User: A lone histidine sits beside an acidic loop in the site I'm studying, on a CopC domain-containing protein from Halomonadaceae.

The target: MVALVLALSLLSQTLWAHAHITDTHPPDGALLEQAPDTLVLQFDSPIRITQFDVSGPQGAVELSEDPTGPLAEEHTAMPAAALKAGDYQVVWRGIAEDGHTMSGDYRFTIQE

The starting minibinder: SNAARRAAATQEMWDLLFKYGQKYKFREGWRDIFDEAIRRLDLLKADDGLNADQFKRKLRKIRDDFLRAVEEMLAQ

Predicted complex (target, then binder):
Amino acid sequence: MVALVLALSLLSQTLWAHAHITDTHPPDGALLEQAPDTLVLQFDSPIRITQFDVSGPQGAVELSEDPTGPLAEEHTAMPAAALKAGDYQVVWRGIAEDGHTMSGDYRFTIQE
Amino acid sequence: SNAARRAAATQEMWDLLFKYGQKYKFREGWRDIFDEAIRRLDLLKADDGLNADQFKRKLRKIRDDFLRAVEEMLAQ
Repeated sequence: MVALVLALSLLSQTLWAHAHITDTHPPDGALLEQAPDTLVLQFDSPIRITQFDVSGPQGAVELSEDPTGPLAEEHTAMPAAALKAGDYQVVWRGIAEDGHTMSGDYRFTIQE
Repeated sequence: SNAARRAAATQEMWDLLFKYGQKYKFREGWRDIFDEAIRRLDLLKADDGLNADQFKRKLRKIRDDFLRAVEEMLAQ
């Protein structure tokens, strides 16, 4: 009984190696007085970002720094130009180190 | 810019990896296929000596080899 429970516990730990998003910059739902210089995704384990799309009041936002490719826990994107006031959405996709596909989004607003 | 053009060219391969990973992540053999494609992509992206045509040709070979490996996996 004990040996089986311990074995299942160890298997459960290895099966839980998904990369869970732990934080974003700006924080999801943030109301900002100033435009952010960077956009950041934080994960609790390594992931490769395969898609990172930003949209705002003037449509798709061009990035000068693209976060796709590297296997990392932190991914940073940089807008090509200062973001104007308005509502923004970030949509991302990635593949965790264990092969699981992940996706999500977050939003923020820049006040005038 | 050249970096933006390389990123756009590799986006198709990222989309394929995501789609097939979503579909076959639990299939025996999939992890080896995925790891090999990723290894080749990392090496390709790190190769600063390639012109645009060389980059696209190598990328196309990575894609074609990946798709063939998937077909072989599914035929088993």

How do they meet?

Model: All structures and outcomes here are computed, by assessing the interfaces of predicted complexes, and none is measured. The binder's first helix sets Gln11, Trp14 and Phe18 against the target's strands, its following loop covers target His100, and its second helix reaches target Ile95, Glu97 and Arg48.

User: What happens with valine in place of Gln22 in the first helix and methionine in place of Phe34 in the second?

Model: This design scores below the start, which remains the working design. Phe34 rests on target Ile95, while Gln22 only grazes target Thr101. The variant has no reliable placement, so its new contacts are unknown.

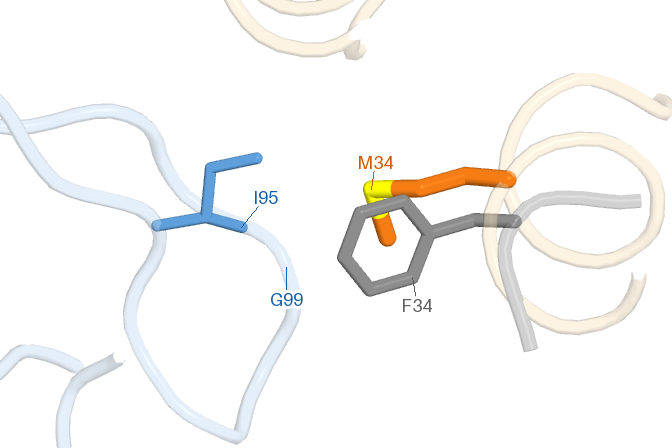
Methionine (orange) in place of Phe34 (gray), with target Ile95 and Gly99 in blue. In every panel, a dashed line is a polar contact in that particular model; the discussion ignores those that don't recur across predictions.

User: And serine in place of Gln11 with glutamine in place of Phe18?

Model: Predicted affinity is far lower. Gln11 hydrogen-bonds to the backbone of target Thr50, and Phe18 lies across target Arg93, Gly94 and Thr101. Shorter reach and a missing ring could both matter, but the new complex is too uncertain to tell.

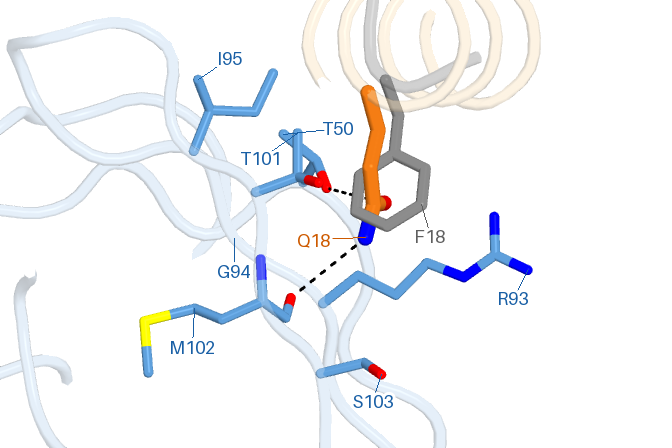
Glutamine in place of Phe18, with target Arg93, Gly94 and Thr101.

User: What about tyrosine in place of Trp30, in the second helix?

Model: The change is predicted to be beneficial, and it enters the working design. Neither ring touches the target consistently, so the contacts don't explain the gain.

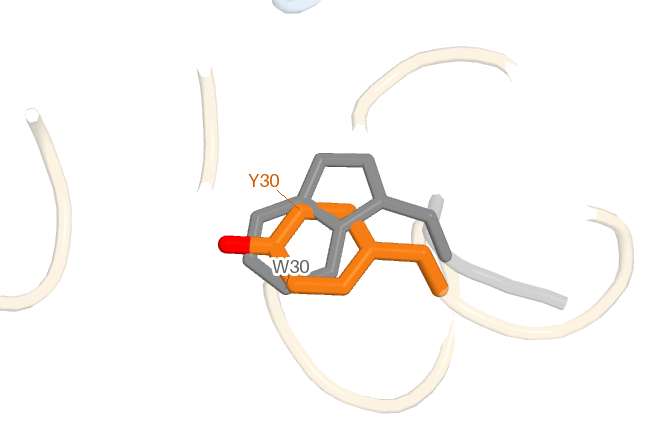
Tyrosine in place of Trp30, with no target residue near enough to draw.

User: How about tyrosine in place of Leu17 in the first helix and tryptophan in place of Ile38 in the second?

Model: That is expected to be a much weaker binder. Leu17 brushes target Ile95, and Ile38 sits against target Arg48. Larger rings may crowd the interface, though there is no trustworthy structure to show it.

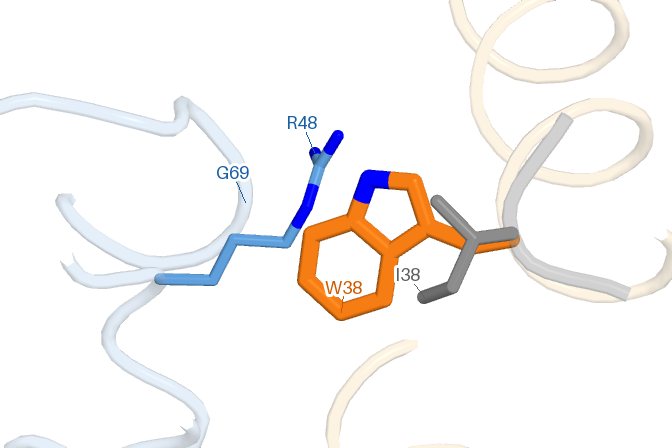
Tryptophan in place of Ile38, overlaid on the earlier design's pose, with target Arg48 and Gly69.

User: Suppose methionine goes in place of both Leu17 and Gln22?

Model: The pair scores far below the working design, where Gln22 now leans on target Thr101 and Leu17 just reaches target Ile95. The variant cannot be placed with confidence, and neither methionine can be blamed alone.

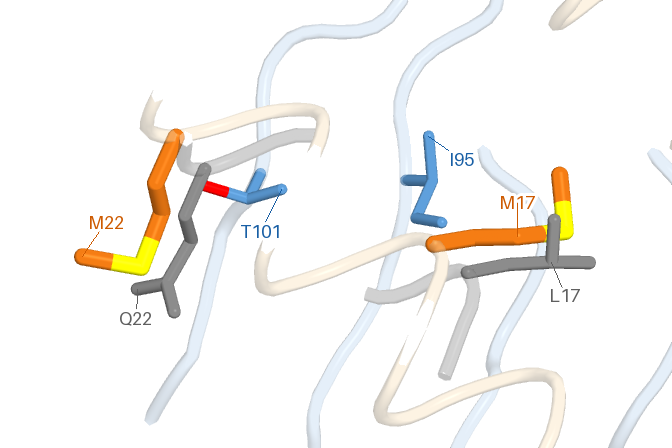
Methionines in place of Leu17 and Gln22, with target Ile95 and Thr101.

User: What does histidine in place of Trp14 do, together with tyrosine in place of Phe34?

Model: Together they are predicted to diminish binding sharply. Trp14 spans target Arg48, Thr50 and Gly69, and Phe34 covers target Ile95. Histidine offers less surface and tyrosine adds a hydroxyl near a nonpolar contact, but with the pose unresolved these are only possible causes.

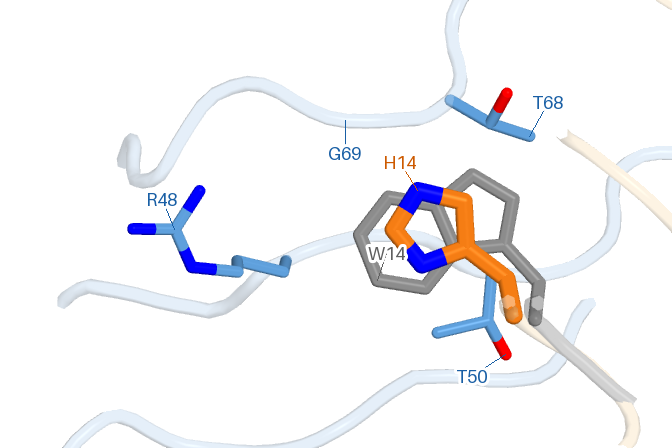
Histidine in place of Trp14, overlaid on the earlier design's pose, with target Arg48, Thr50 and Gly69.

User: And tyrosine in place of Gln22, with lysine in place of Arg31 in the second helix?

Model: Predicted affinity is lower. Tyr22 only skims target Thr101, against which glutamine packs. Arg31 hydrogen-bonds to the backbone of target Glu97, whereas lysine hardly reaches that residue or target Asp98. Either loosened contact could be responsible.

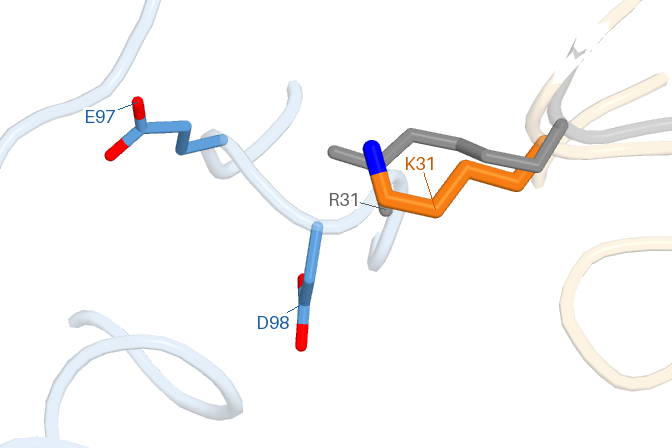
Lysine in place of Arg31, with target Glu97 and Asp98.

User: What about valine in place of both Gln11 and Ile38?

Model: This is predicted to be strongly deleterious. A valine side chain cannot reproduce Gln11's hydrogen bond to target Thr50, and it offers target Arg48 less surface than isoleucine. That reasoning rests on chemistry, since the variant's placement is unsettled.

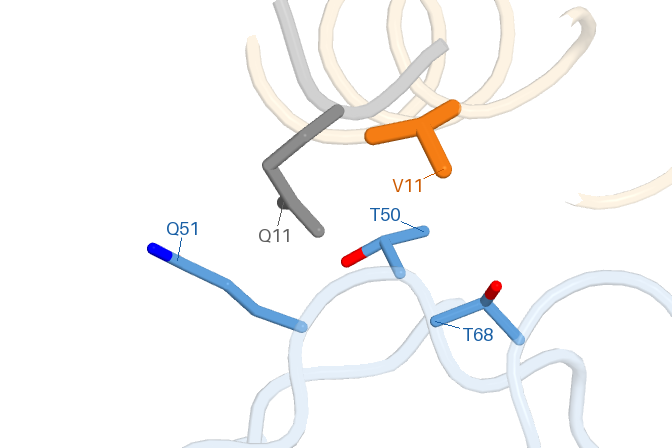
Valine in place of Gln11, with target Thr50, Gln51 and Thr68.

User: And threonine in place of Gln11 with aspartate in place of Ile38?

Model: It also scores far below the working design, again without a dependable pose. Threonine may be too short to reach the backbone of target Thr50, and aspartate's charge may not make up for isoleucine's packing against target Arg48.

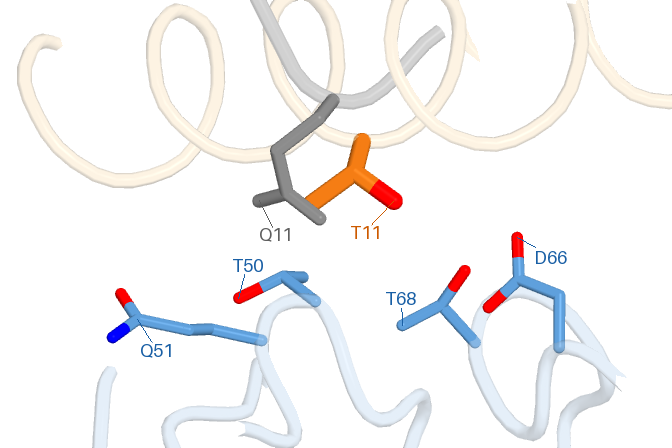
Threonine in place of Gln11, overlaid on the earlier design's pose, with target Thr50, Gln51 and Thr68.

User: What comes of alanine in place of Lys25 in the loop and arginine in place of Asp35 in the second helix?

Model: They are predicted to boost binding greatly, and both join the working design. Asp35 has no lasting target contact, but Arg35 forms a salt bridge with target Glu97. Lys25 lies against target Gly99 and His100, and alanine keeps the histidine contact.

Elsewhere, Phe18 gains target Ile95, and Phe34 gains target Asp98 and Gly99, while binder Arg31 and Lys45 lose hydrogen bonds to the backbones of target Glu97 and Thr68. A positive charge plausibly suits this acidic loop better than a negative one, though the two changes aren't separated.

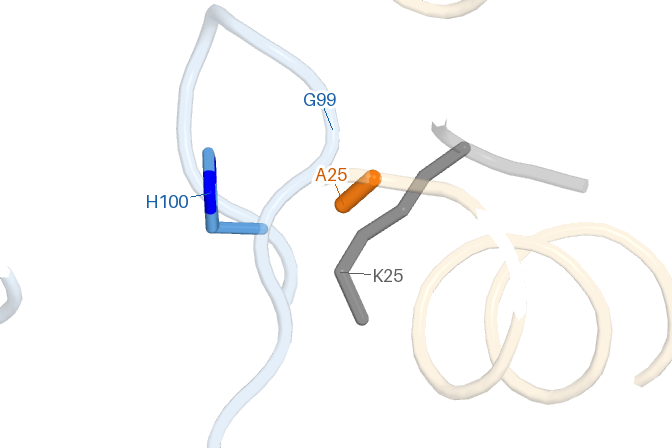
Alanine in place of Lys25, with target Gly99 and His100.

User: How does tyrosine in place of Trp14 fare, with proline in place of the binder's loop residue Asp48?

Model: The pair is predicted to be about neutral and isn't kept. Tyrosine retains tryptophan's contacts with target Thr50 and Gly69 but loses target Arg48, suggesting that a smaller ring can do much of the job. Binder position 48 makes no steady contact either way.

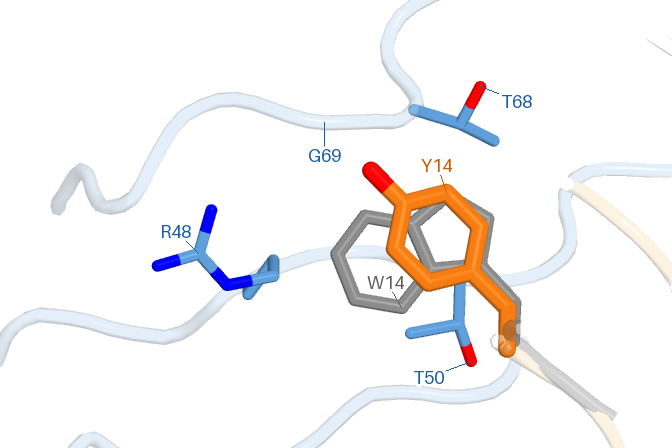
Tyrosine in place of Trp14, with target Arg48, Thr50 and Gly69.

User: And asparagine in place of Ala25?

Model: This design is expected to be a weaker binder. The residue's contact shifts from target His100 to Gly99. Binder Arg31 gains a hydrogen bond to the backbone of target Asp98, but Phe34 loses that aspartate and Arg35 loses its salt bridge. The cost may come from disturbing these neighbors.

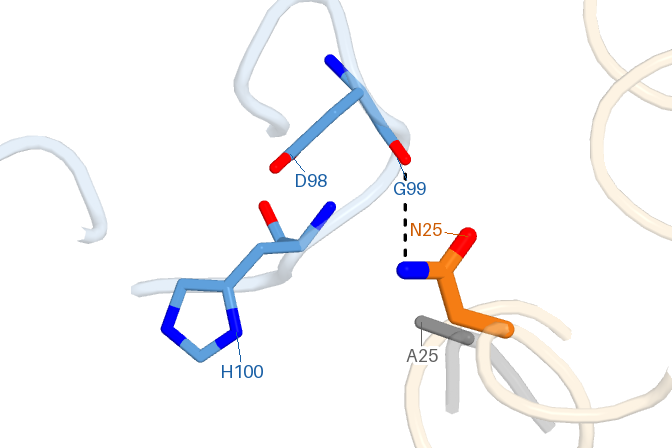
Asparagine in place of Ala25, with target Asp98, Gly99 and His100.

User: What about valine in place of Phe18?

Model: Predicted affinity is much lower. Phenylalanine covers target Arg93, Gly94, Ile95, Thr101 and Met102. Valine keeps only the arginine and threonine while picking up target Thr50, and binder Trp14 slips off target Gly69. Being hydrophobic seems insufficient without the ring's breadth.

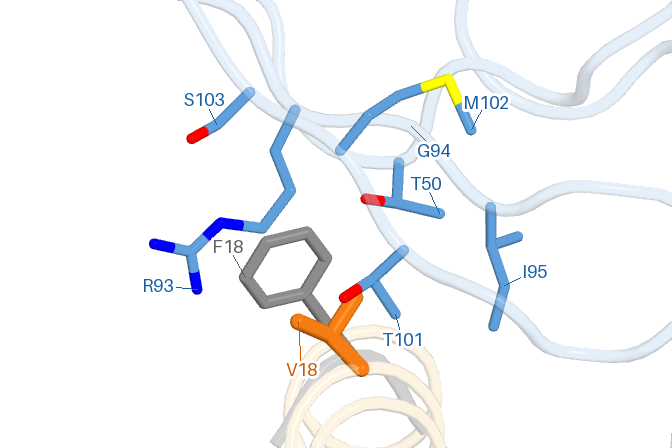
Valine in place of Phe18, with target Thr50, Arg93, Ile95 and Thr101.

User: And glutamine in place of Ile38?

Model: It scores about level with the working design, so isoleucine stays. Both side chains rest against target Arg48, while binder Trp14 trades that arginine for target Thr68. This position apparently tolerates a polar residue that can still pack.

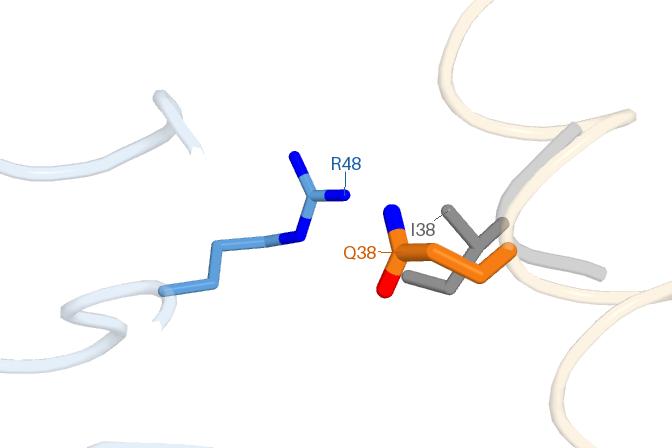
Glutamine in place of Ile38, with target Arg48.

User: What happens with tryptophan in place of Leu17 and histidine in place of Arg35?

Model: The combination is predicted to be highly deleterious. Tryptophan, like leucine, scarcely meets target Ile95. Histidine exchanges the salt bridge with target Glu97 for a hydrogen bond to its backbone, and Phe34 loses target Asp98. The missing charge is a plausible cause, but tryptophan's bulk may contribute.

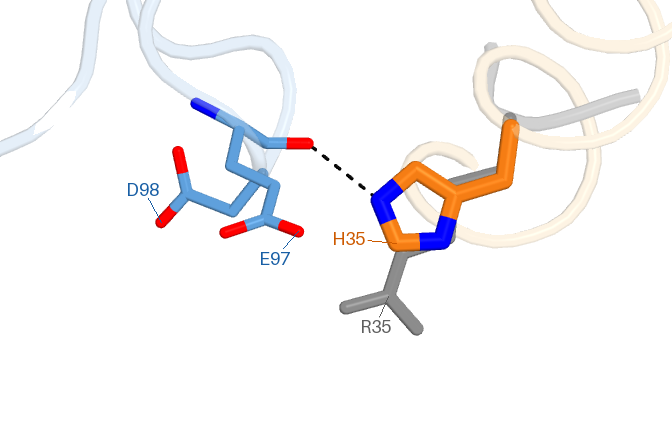
Histidine in place of Arg35, with target Glu97 and Asp98.

User: How about aspartate in place of Phe26 in the loop, with alanine in place of Arg31?

Model: Predicted affinity is higher, and this becomes the working design. Where Phe26 presses against target His100, aspartate hydrogen-bonds to it. Alanine preserves arginine's packing against target Asp98, and binder Arg35 now also nestles against target Glu97. A polar partner may suit the histidine, or alanine may give Arg35 room.

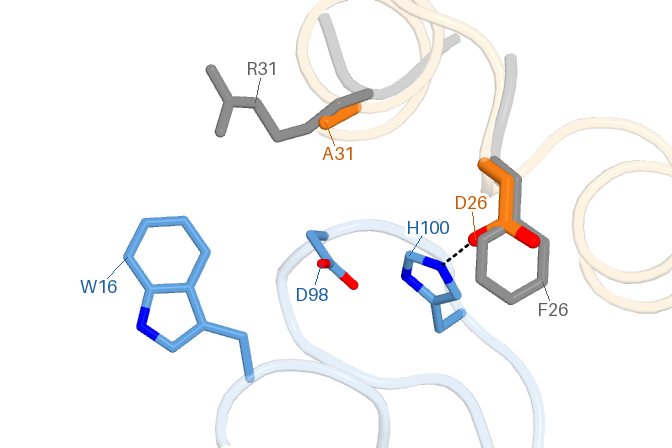
Aspartate in place of Phe26 and alanine in place of Arg31, with target Asp98 and His100.

User: And aspartate in place of Phe18?

Model: That change is predicted to diminish binding. Aspartate hydrogen-bonds to target Thr50 and still touches target Ile95, but gives up target Arg93, Thr101 and Met102. The new bond apparently doesn't repay the lost packing.

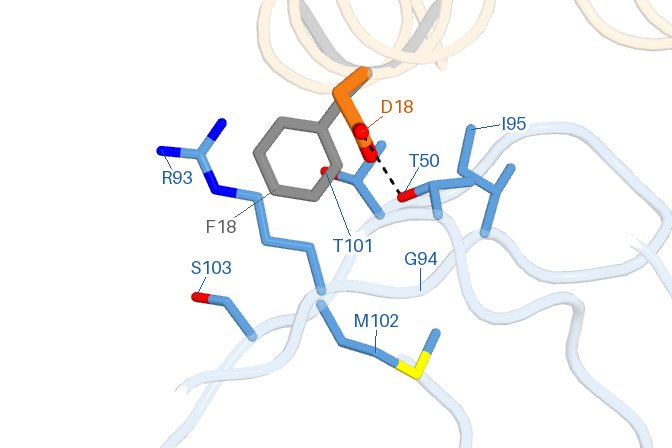
Aspartate in place of Phe18, with target Thr50, Arg93, Ile95 and Met102.

User: What about serine in place of Phe18 with arginine in place of Ala31?

Model: This scores far below the working design. Serine makes only glancing contact with target Thr50, Ile95 and Thr101. Arg31 meets target Asp98 as alanine does, and Asp26 adds packing against target His100, but Arg35 loses both its packing and its salt bridge with target Glu97. Both changes may carry a cost.

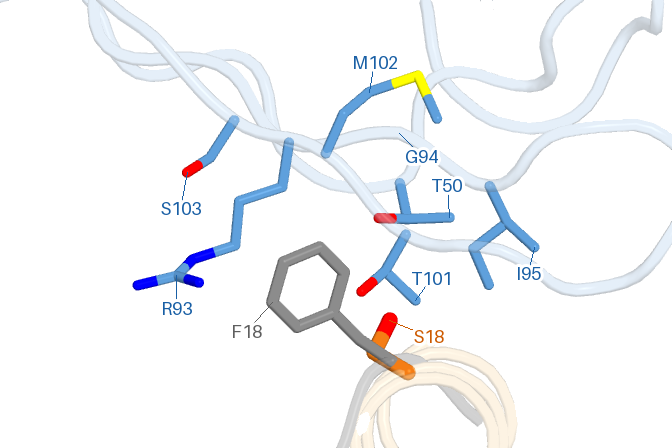
Serine in place of Phe18, with target Thr50, Ile95 and Thr101.

User: And leucine in place of Ala25 with asparagine in place of Tyr30?

Model: The result is expected to be a far weaker binder. Ala25 tucks against target His100, and Tyr30 lightly touches target Asp98 and Gly99. Leucine might crowd the loop or asparagine unsettle the helix, but the predicted complex is too doubtful to say.

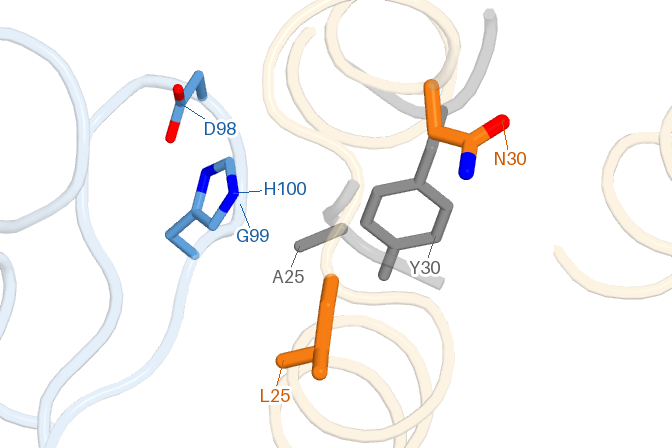
Leucine in place of Ala25 and asparagine in place of Tyr30, overlaid on the earlier design's pose, with target Asp98, Gly99 and His100.

User: Which design ranks highest overall?

Model: The one carrying Ala25, Asp26, Tyr30, Ala31 and Arg35. It scores far above the start, and its interface is predicted with confidence.

Its sequence: SNAARRAAATQEMWDLLFKYGQKYADREGYADIFREAIRRLDLLKADDGLNADQFKRKLRKIRDDFLRAVEEMLAQ

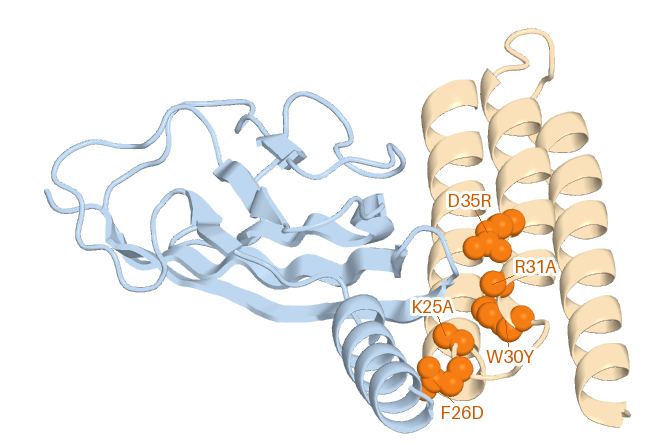
The whole final complex, with the target pale blue, the binder pale orange and side chains that differ from the start as orange spheres.

User: So what does this target want from a binder?

Model: Along the target's strands, the predictions favor broad aromatic surfaces. Binder Phe18, over target Arg93, Ile95, Thr101 and Met102, is the clearest case, since valine and aspartate each score below it as single changes. Binder Trp14 covers target Thr50 and Gly69, where tyrosine also appears acceptable. The best design retains Gln11's hydrogen bond to target Thr50 and Gln22's packing against target Thr101. Target Arg48 takes a salt bridge from binder Asp42 and packing from isoleucine or glutamine at position 38.

Around the acidic loop, the predictions favor binder Arg35 paired with target Glu97, Phe34 lying across target Ile95 and the loop, alanines at 25 and 31, and Asp26 hydrogen-bonded to target His100, although much of that evidence comes from paired changes. They also prefer tyrosine to tryptophan at 30, for no evident reason. They argue against small side chains at 18, asparagine at 25 and, less certainly, shorter residues at 11, extra bulk at 17 or changes that break Arg35's salt bridge.